The target is an RloB-like protein from Kutzneria.

Target sequence: MGTEPAYFDGLKQARRNPAVKVKVLGKGVAPDQLVRYTCKVGDGYDEIWCVVDTDEYDIPAAVRAARGTRVQLSVSDPCFEYWLILHFQDCHRPARCYDEVLPILRRHVPGYDKTRLTFAQFDAGVERAIERARARDGGGNPATGVWKLALNVLPD

Starting binder: QETASELIDRVEEEEGEEAADELLDRWAEREPDDGDGEIRIPVAQPEPDEEDLALLEEILAEVRRRQ

Computed backbone of the complex, before any changes:
Amino acid sequence: MGTEPAYFDGLKQARRNPAVKVKVLGKGVAPDQLVRYTCKVGDGYDEIWCVVDTDEYDIPAAVRAARGTRVQLSVSDPCFEYWLILHFQDCHRPARCYDEVLPILRRHVPGYDKTRLTFAQFDAGVERAIERARARDGGGNPATGVWKLALNVLPD
Amino acid sequence: QETASELIDRVEEEEGEEAADELLDRWAEREPDDGDGEIRIPVAQPEPDEEDLALLEEILAEVRRRQ
């Protein structure tokens, strides 16, 4: 199971919000293709989101494809692991890619493996991660929009 | 070997946007419907998915047999 599915499935389970069912799937396609696919599988859902990283995806293409659709983009710059760092510390240092982020994350999660994320290690930090990410909204790299999606998964 | 993304691009280039969209429609129809959901989160994978490629090739072959 990839990092993002393991994270959101863990968050859903840990916070026990039975009114919110989160369905996560991974697709190895280009940003415009991912958005088009998401529109097709999202019919009948209240919210549909694509989770994308700037270091791997042409974000302008994803934004263009999402315009006029119900798809919401959760963009992490450079990657989702920046969102994970925010569970443990604030972080303002510019980073271009996963390889520049990983050492910072591993200070807190020495055995971090993107194929075997253990959500319990992040659970205590979720609210702080939201606060830290929200505070930087609109401030440029590093940045993550995952906090918006996380708020929707959490109970009221 | 061609990735799922490259296959979709090739169909669009060779057969047009409508053909690629039809391929995506049929692909989405193959996605399991495992109950009620309020939030659906397709997540981009950083690595190619060989299972997706095989399924897309199967779908494409089905479409072409109807021609």

All structures and binding changes here are computed predictions, not lab measurements.

## Design 1: S5F/P46E

The binder's S5, in helix 1, touches target V29 and hydrogen bonds to A30 and Q33, while P46, in helix 3, rests on target E56. Should S5F/P46E be made, recognition of the target is predicted to deteriorate. F5 trades hydrogen bonds for packing, and E46 puts a negative charge beside E56. Either could be responsible, and neither is kept.

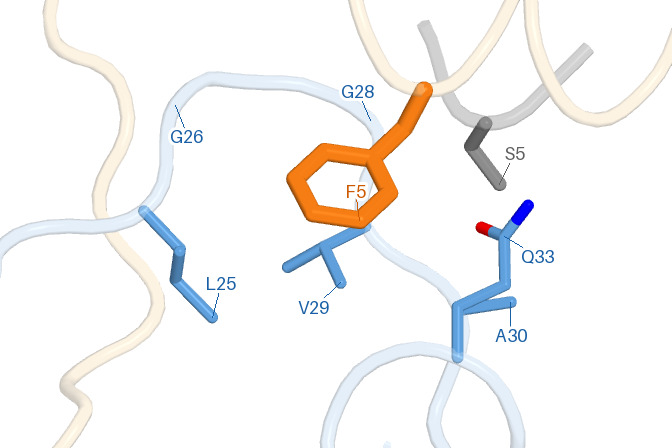
S5F near target L25, V29, A30 and Q33, with the old side chain gray, the new one orange and target residues blue. Here and below, any dashes link polar atoms that lie close in one sampled model; a bond that most other predictions lack is treated as absent in the text.

## Design 2: A44P

A44, in the binder's strand, pairs with the backbone of target V51 and touches Y57. As long as A44P is included, the binder should track the starting design closely. Proline loses the backbone bond but adds packing on target L34 and V52, which may compensate. Alanine stays.

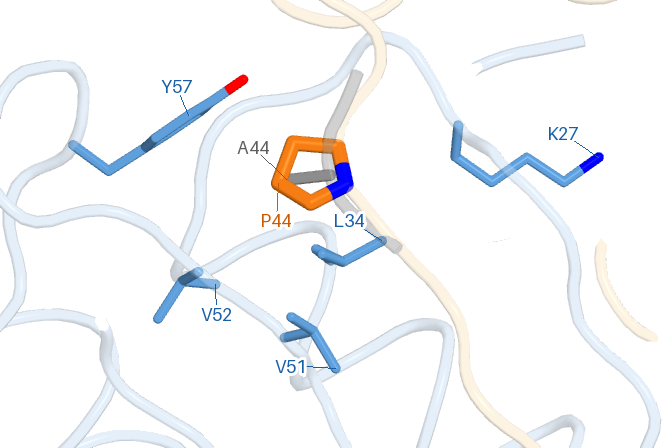
A44P with target L34, V51, V52 and Y57.

## Design 3: P42E

P42, mid-strand in the binder, packs against target T38. With P42E, the binder is expected to bind more tightly. E42 adds contact with target Y37 and backbone hydrogen bonds to W49 and V51. Proline has no amide hydrogen to donate, so the gain probably reflects better strand pairing more than charge. This becomes the best design so far.

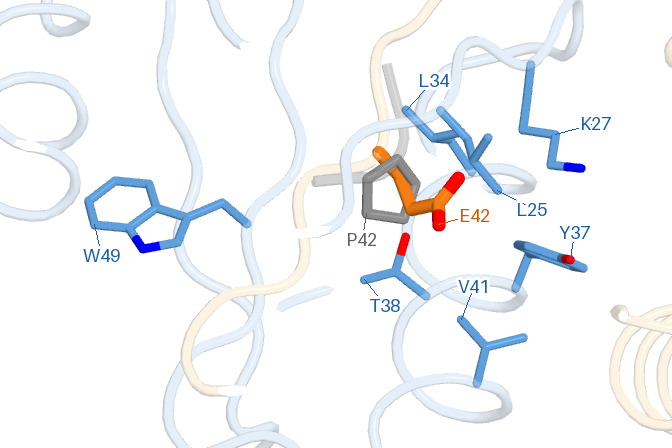
P42E with target Y37, T38 and W49.

## Design 4: D36E/E38S

In the loop before the binder's strand, D36 touches target G44, while E38 forms a salt bridge with R16 and backbone bonds with K21, D46 and E47. The D36E/E38S variant's predicted affinity stays level with the best design so far. S38 loses the salt bridge but keeps the backbone bonds, and both new residues hydrogen bond to target K21, perhaps balancing the loss. The pair is set aside.

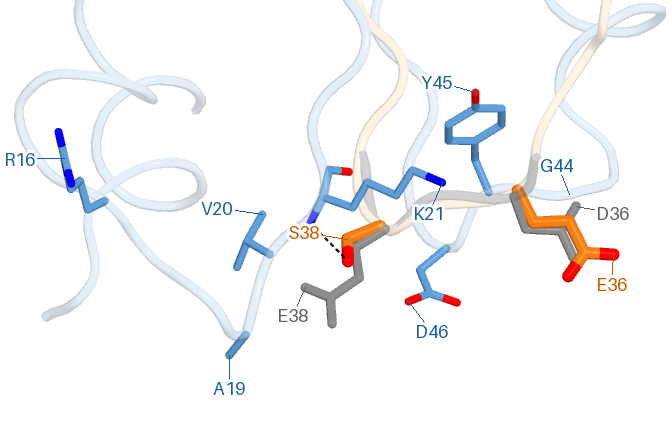
D36E/E38S with target R16, K21, G44 and D46.

## Design 5: A44R

The binder's A44 now sits against target V52 and Y57 and still pairs with V51. For binding, A44R is predicted to be harmful. Arginine reaches target V29, but the binder's S5 loses its bond to A30, and P46 leaves E56. The long side chain may unsettle nearby contacts, and it is dropped.

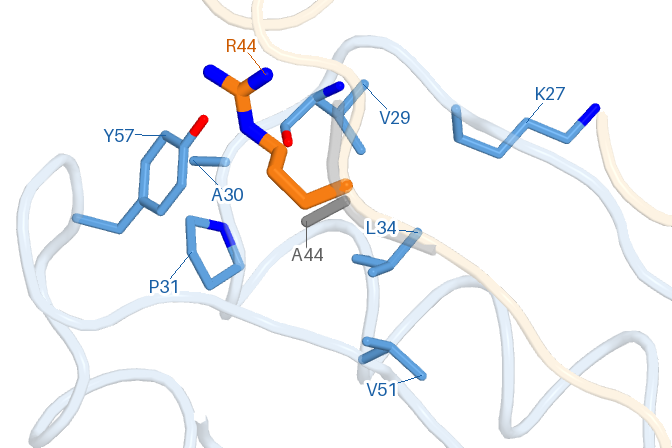
A44R with target V29, A30, V51 and Y57.

## Design 6: D36E/V43D

The binder's D36 touches target G44, and V43, in the strand, packs on E4, P5 and V51. For D36E/V43D, predicted binding goes down. E36 makes little contact, while D43 loses V51 and brings its charge close to target E4. D36E was tolerated in design 4, so V43D is the likelier cause. Both are discarded.

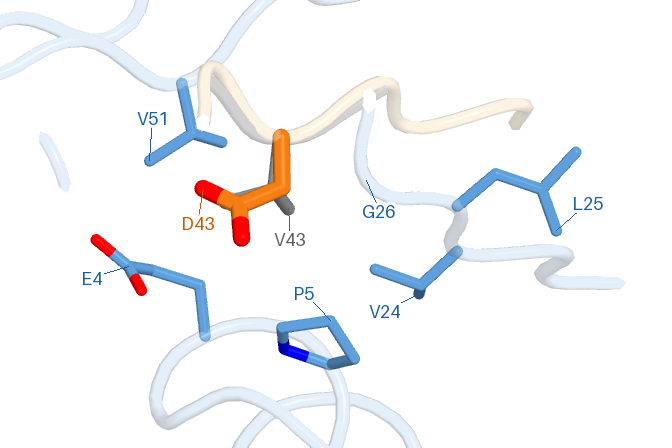
V43D with target E4, P5 and V51.

## Design 7: A20V

A20, in the binder's helix 2, only grazes target R36. Should A20V be made, recognition is expected to continue essentially unaltered. Valine packs on R36, but the binder's D21 loses its salt bridge to K40, possibly cancelling any benefit. Alanine remains.

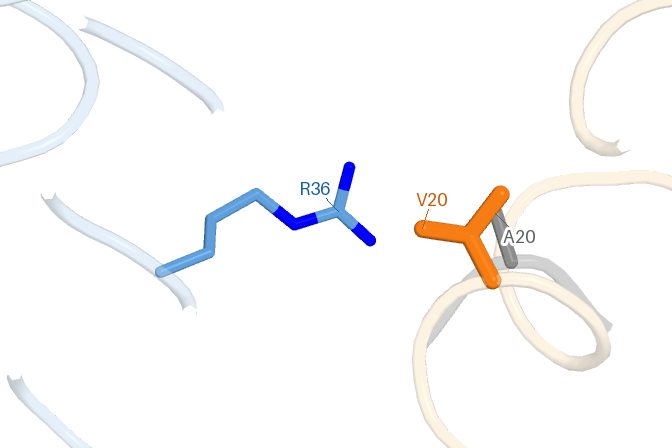
A20V beside target R36.

## Design 8: Q45N/P48Q

Just past the binder's strand, Q45 contacts target G26, K27 and Y57, while P48, in helix 3, has no lasting contact. As long as Q45N/P48Q is included, the binder is predicted to outbind the best design so far. N45 keeps the backbone bond to K27, and Q48 packs on G26 and K27. The binder's D52 exchanges its K27 salt bridge for a hydrogen bond to G28. Helix 3 may sit better on this target loop, though neither mutation can be credited alone. Both are carried forward.

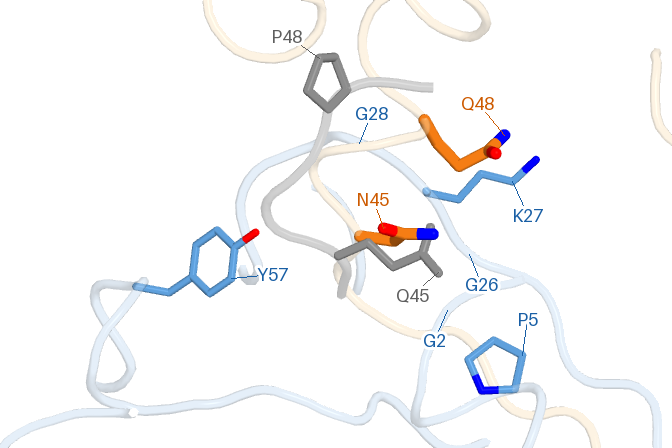
Q45N/P48Q with target G26, K27, G28 and Y57.

## Design 9: S5L

The binder's S5 hydrogen bonds to target Q33 through both backbone and side chain. With S5L, the binder is expected to bind less tightly. Leucine packs on A30 and Q33 but keeps only the backbone bond, suggesting that the hydroxyl is worth more than added bulk. Serine stays.

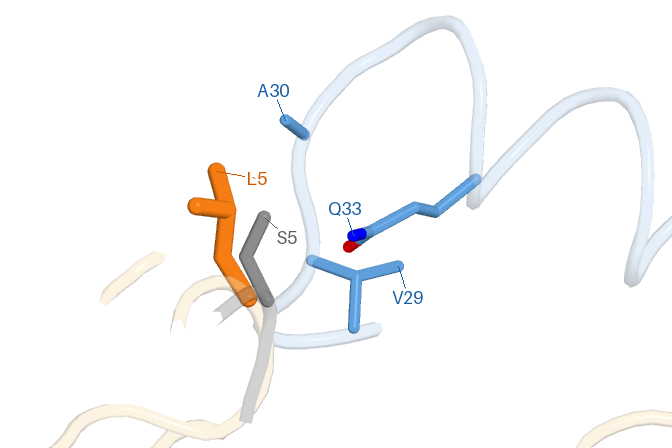
S5L with target V29, A30 and Q33.

## Design 10: A44K

The binder's A44 pairs with target V51 and touches Y57. The A44K variant's predicted affinity sinks below the best design so far, so it is not kept. Lysine retains Y57 but loses the backbone bond. Proline lost that bond at no apparent cost, and arginine kept it yet fared worse, so length or positive charge is the likelier problem.

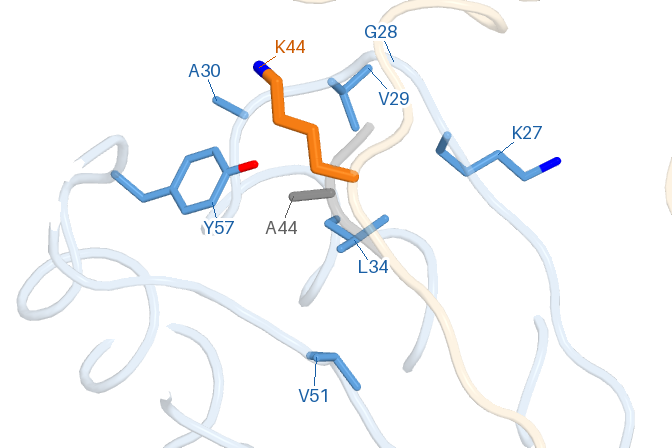
A44K with target K27, V51 and Y57.

## Design 11: S5W/G37M

The binder's S5 bonds to target Q33, and G37, in the loop, pairs with the backbone of target G44. For binding, S5W/G37M is predicted to be very harmful. W5 packs on V29 and Q33, and M37 on K21 and Y45, but both positions lose their hydrogen bonds. Methionine may also restrict a loop that needs glycine's flexibility. Their effects cannot be separated, and both are dropped.

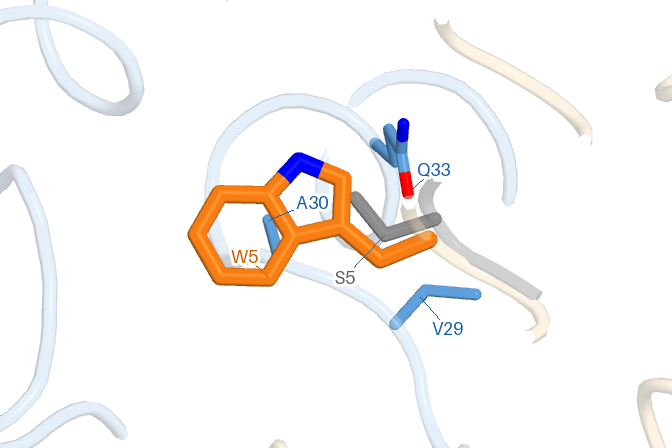
S5W with target V29, A30 and Q33.

## Design 12: Q48I

The binder's Q48 lies against target G26 and K27. For Q48I, predicted binding stays about where it was. Isoleucine keeps only the G26 contact, so glutamine's touch on K27 seems dispensable. Q48 is retained.

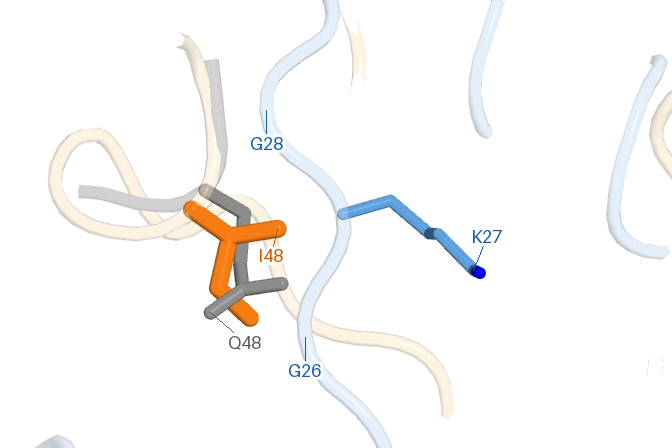
Q48I with target G26, K27 and G28.

## Design 13: I39V

I39 begins the binder's strand, pairing with target K21 and K23 and packing on V22, N152 and V153. Should I39V be made, recognition is predicted to improve. Valine keeps the pairing and V22, and touches E47 in place of N152 and V153. The binder's R40 gains a bond to the backbone of target V41, and V43 packs on V51. The smaller side chain may let the strand settle in. This is now the best design so far.

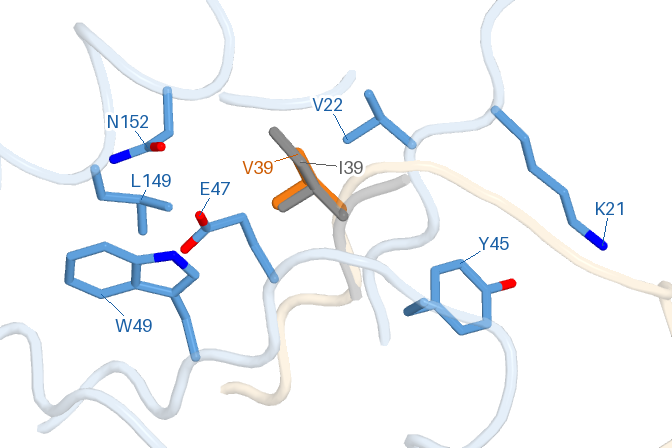
I39V with target V22, E47 and N152.

## Design 14: E31V

E31, in the loop after the binder's helix 2, forms salt bridges with target K23 and K27 and a hydrogen bond with Y37. As long as E31V is included, the binder is expected to underperform the best design so far. Valine makes none of these bonds, and the binder's D34 also loses its bridge to K23. This basic patch appears to want an acid, so E31 stays.

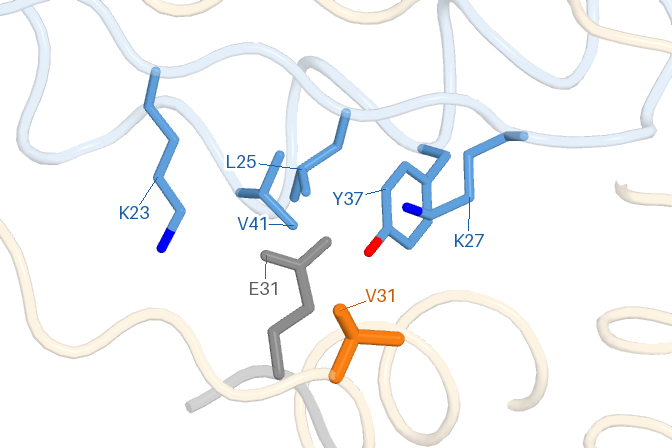
E31V with target K23, K27 and Y37.

## Design 15: E42P

The binder's E42 packs on target L34 and T38 and pairs with W49 and V51. With E42P, the binder is expected to bind far less tightly. Proline adds packing on L25 but loses the W49 backbone bond, and the binder's loop sheds contacts with K21, K23 and G44. As in design 3, intact strand pairing seems to matter here. E42 is kept.

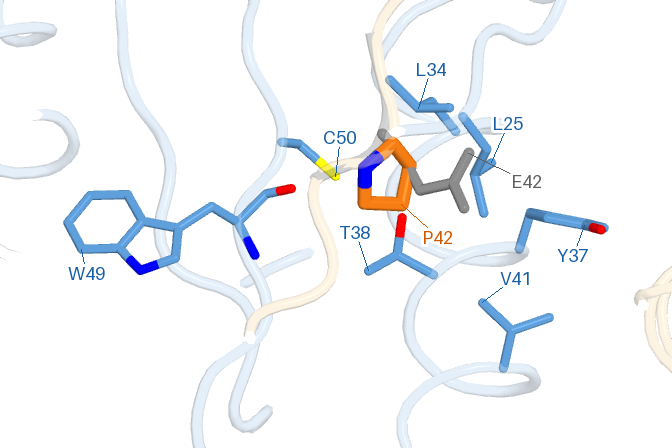
E42P with target L25, L34, T38 and W49.

## Design 16: E12F/I41V

E12, in the binder's helix 1, forms a salt bridge with target R36, and I41, in the strand, packs on F8, V24 and L149. The E12F/I41V variant's predicted affinity falls below the best design so far. F12 hardly reaches R36, and V41 touches target W49 but no longer F8. The lost bridge, a less filled hydrophobic site or both may explain it. Neither is kept.

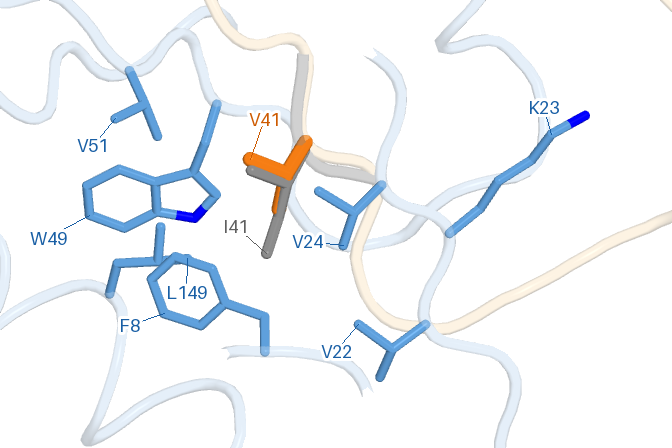
I41V with target F8, V24, W49 and L149.

## Design 17: E38L

The binder's E38 bridges to target R16, touches V20 and pairs with K21, D46 and E47. For binding, E38L is predicted to be detrimental. Leucine loses only the bridge, but the binder's D34, D36 and G37 each lose a contact too. Serine was tolerated in design 4, so a hydrophobic residue disturbing the loop is a better guess than the missing bridge alone. E38 stays.

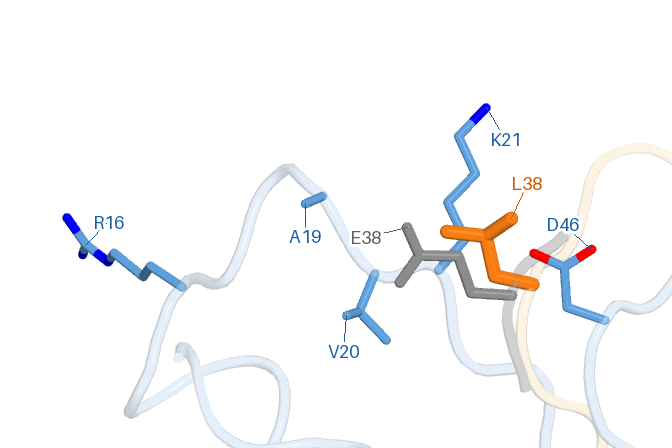
E38L with target R16, V20, K21 and D46.

## Design 18: R40K

R40, in the binder's strand, packs on target K23, V41 and Y45, bonds to V41's backbone and pairs with E47 and W49. For R40K, predicted binding goes down. Lysine keeps the pairing and touches I48, but loses the V41 bond and K23 packing, and the binder's loop contacts thin out. With the charge unchanged, arginine's reach and hydrogen bonding probably make the difference. R40 stays.

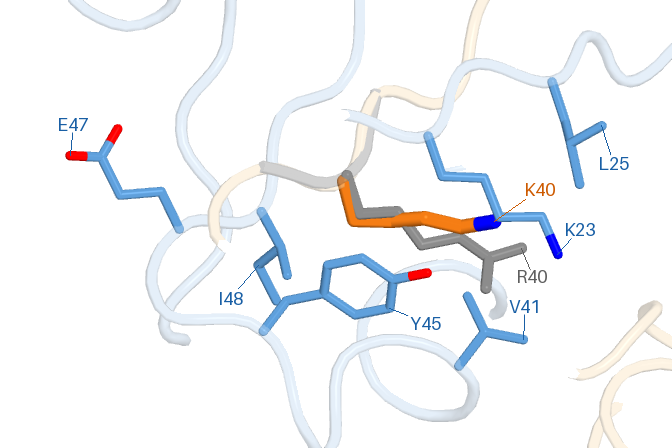
R40K with target K23, V41, Y45 and I48.

## The final design

The overall best is design 13, carrying I39V/P42E/Q45N/P48Q, and it is predicted to bind far better than the starting binder.

Final sequence: QETASELIDRVEEEEGEEAADELLDRWAEREPDDGDGEVRIEVANPEQDEEDLALLEEILAEVRRRQ

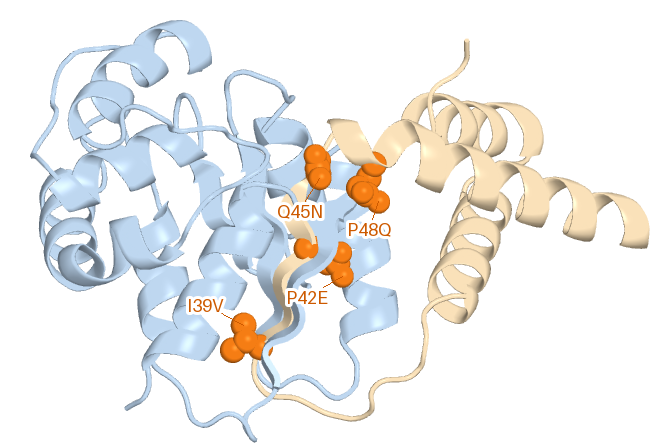
The final complex, with the target pale blue, the binder pale orange and side chains that differ from the start as orange spheres.

## What this target wants

The predictions favor a binder whose residues 38–45 pair on one side with target K21–K27 and on the other with D46–V51. Along that stretch they favor valine over isoleucine at 39, arginine over lysine at 40, and a residue with a free backbone NH, such as glutamate, at 42. Position 44 does best with something compact. Hydrophobic I41 and V43 look worth keeping, although both were changed only in double mutants.

Around the strand, the predictions favor an acid at binder position 31 facing target K23 and K27, serine at 5 facing Q33, a polar residue at 38, and the N45/Q48 pair, with some freedom at 48. The binder's E12, D21 and D25 supply further salt bridges to target R36 and K40.

The predictions disfavor proline at 42, long basic side chains at 44, and hydrophobic replacements at 5, 31 or 38. Less certainly, they argue against replacing the binder's G37 or placing acids beside target E4 and E56.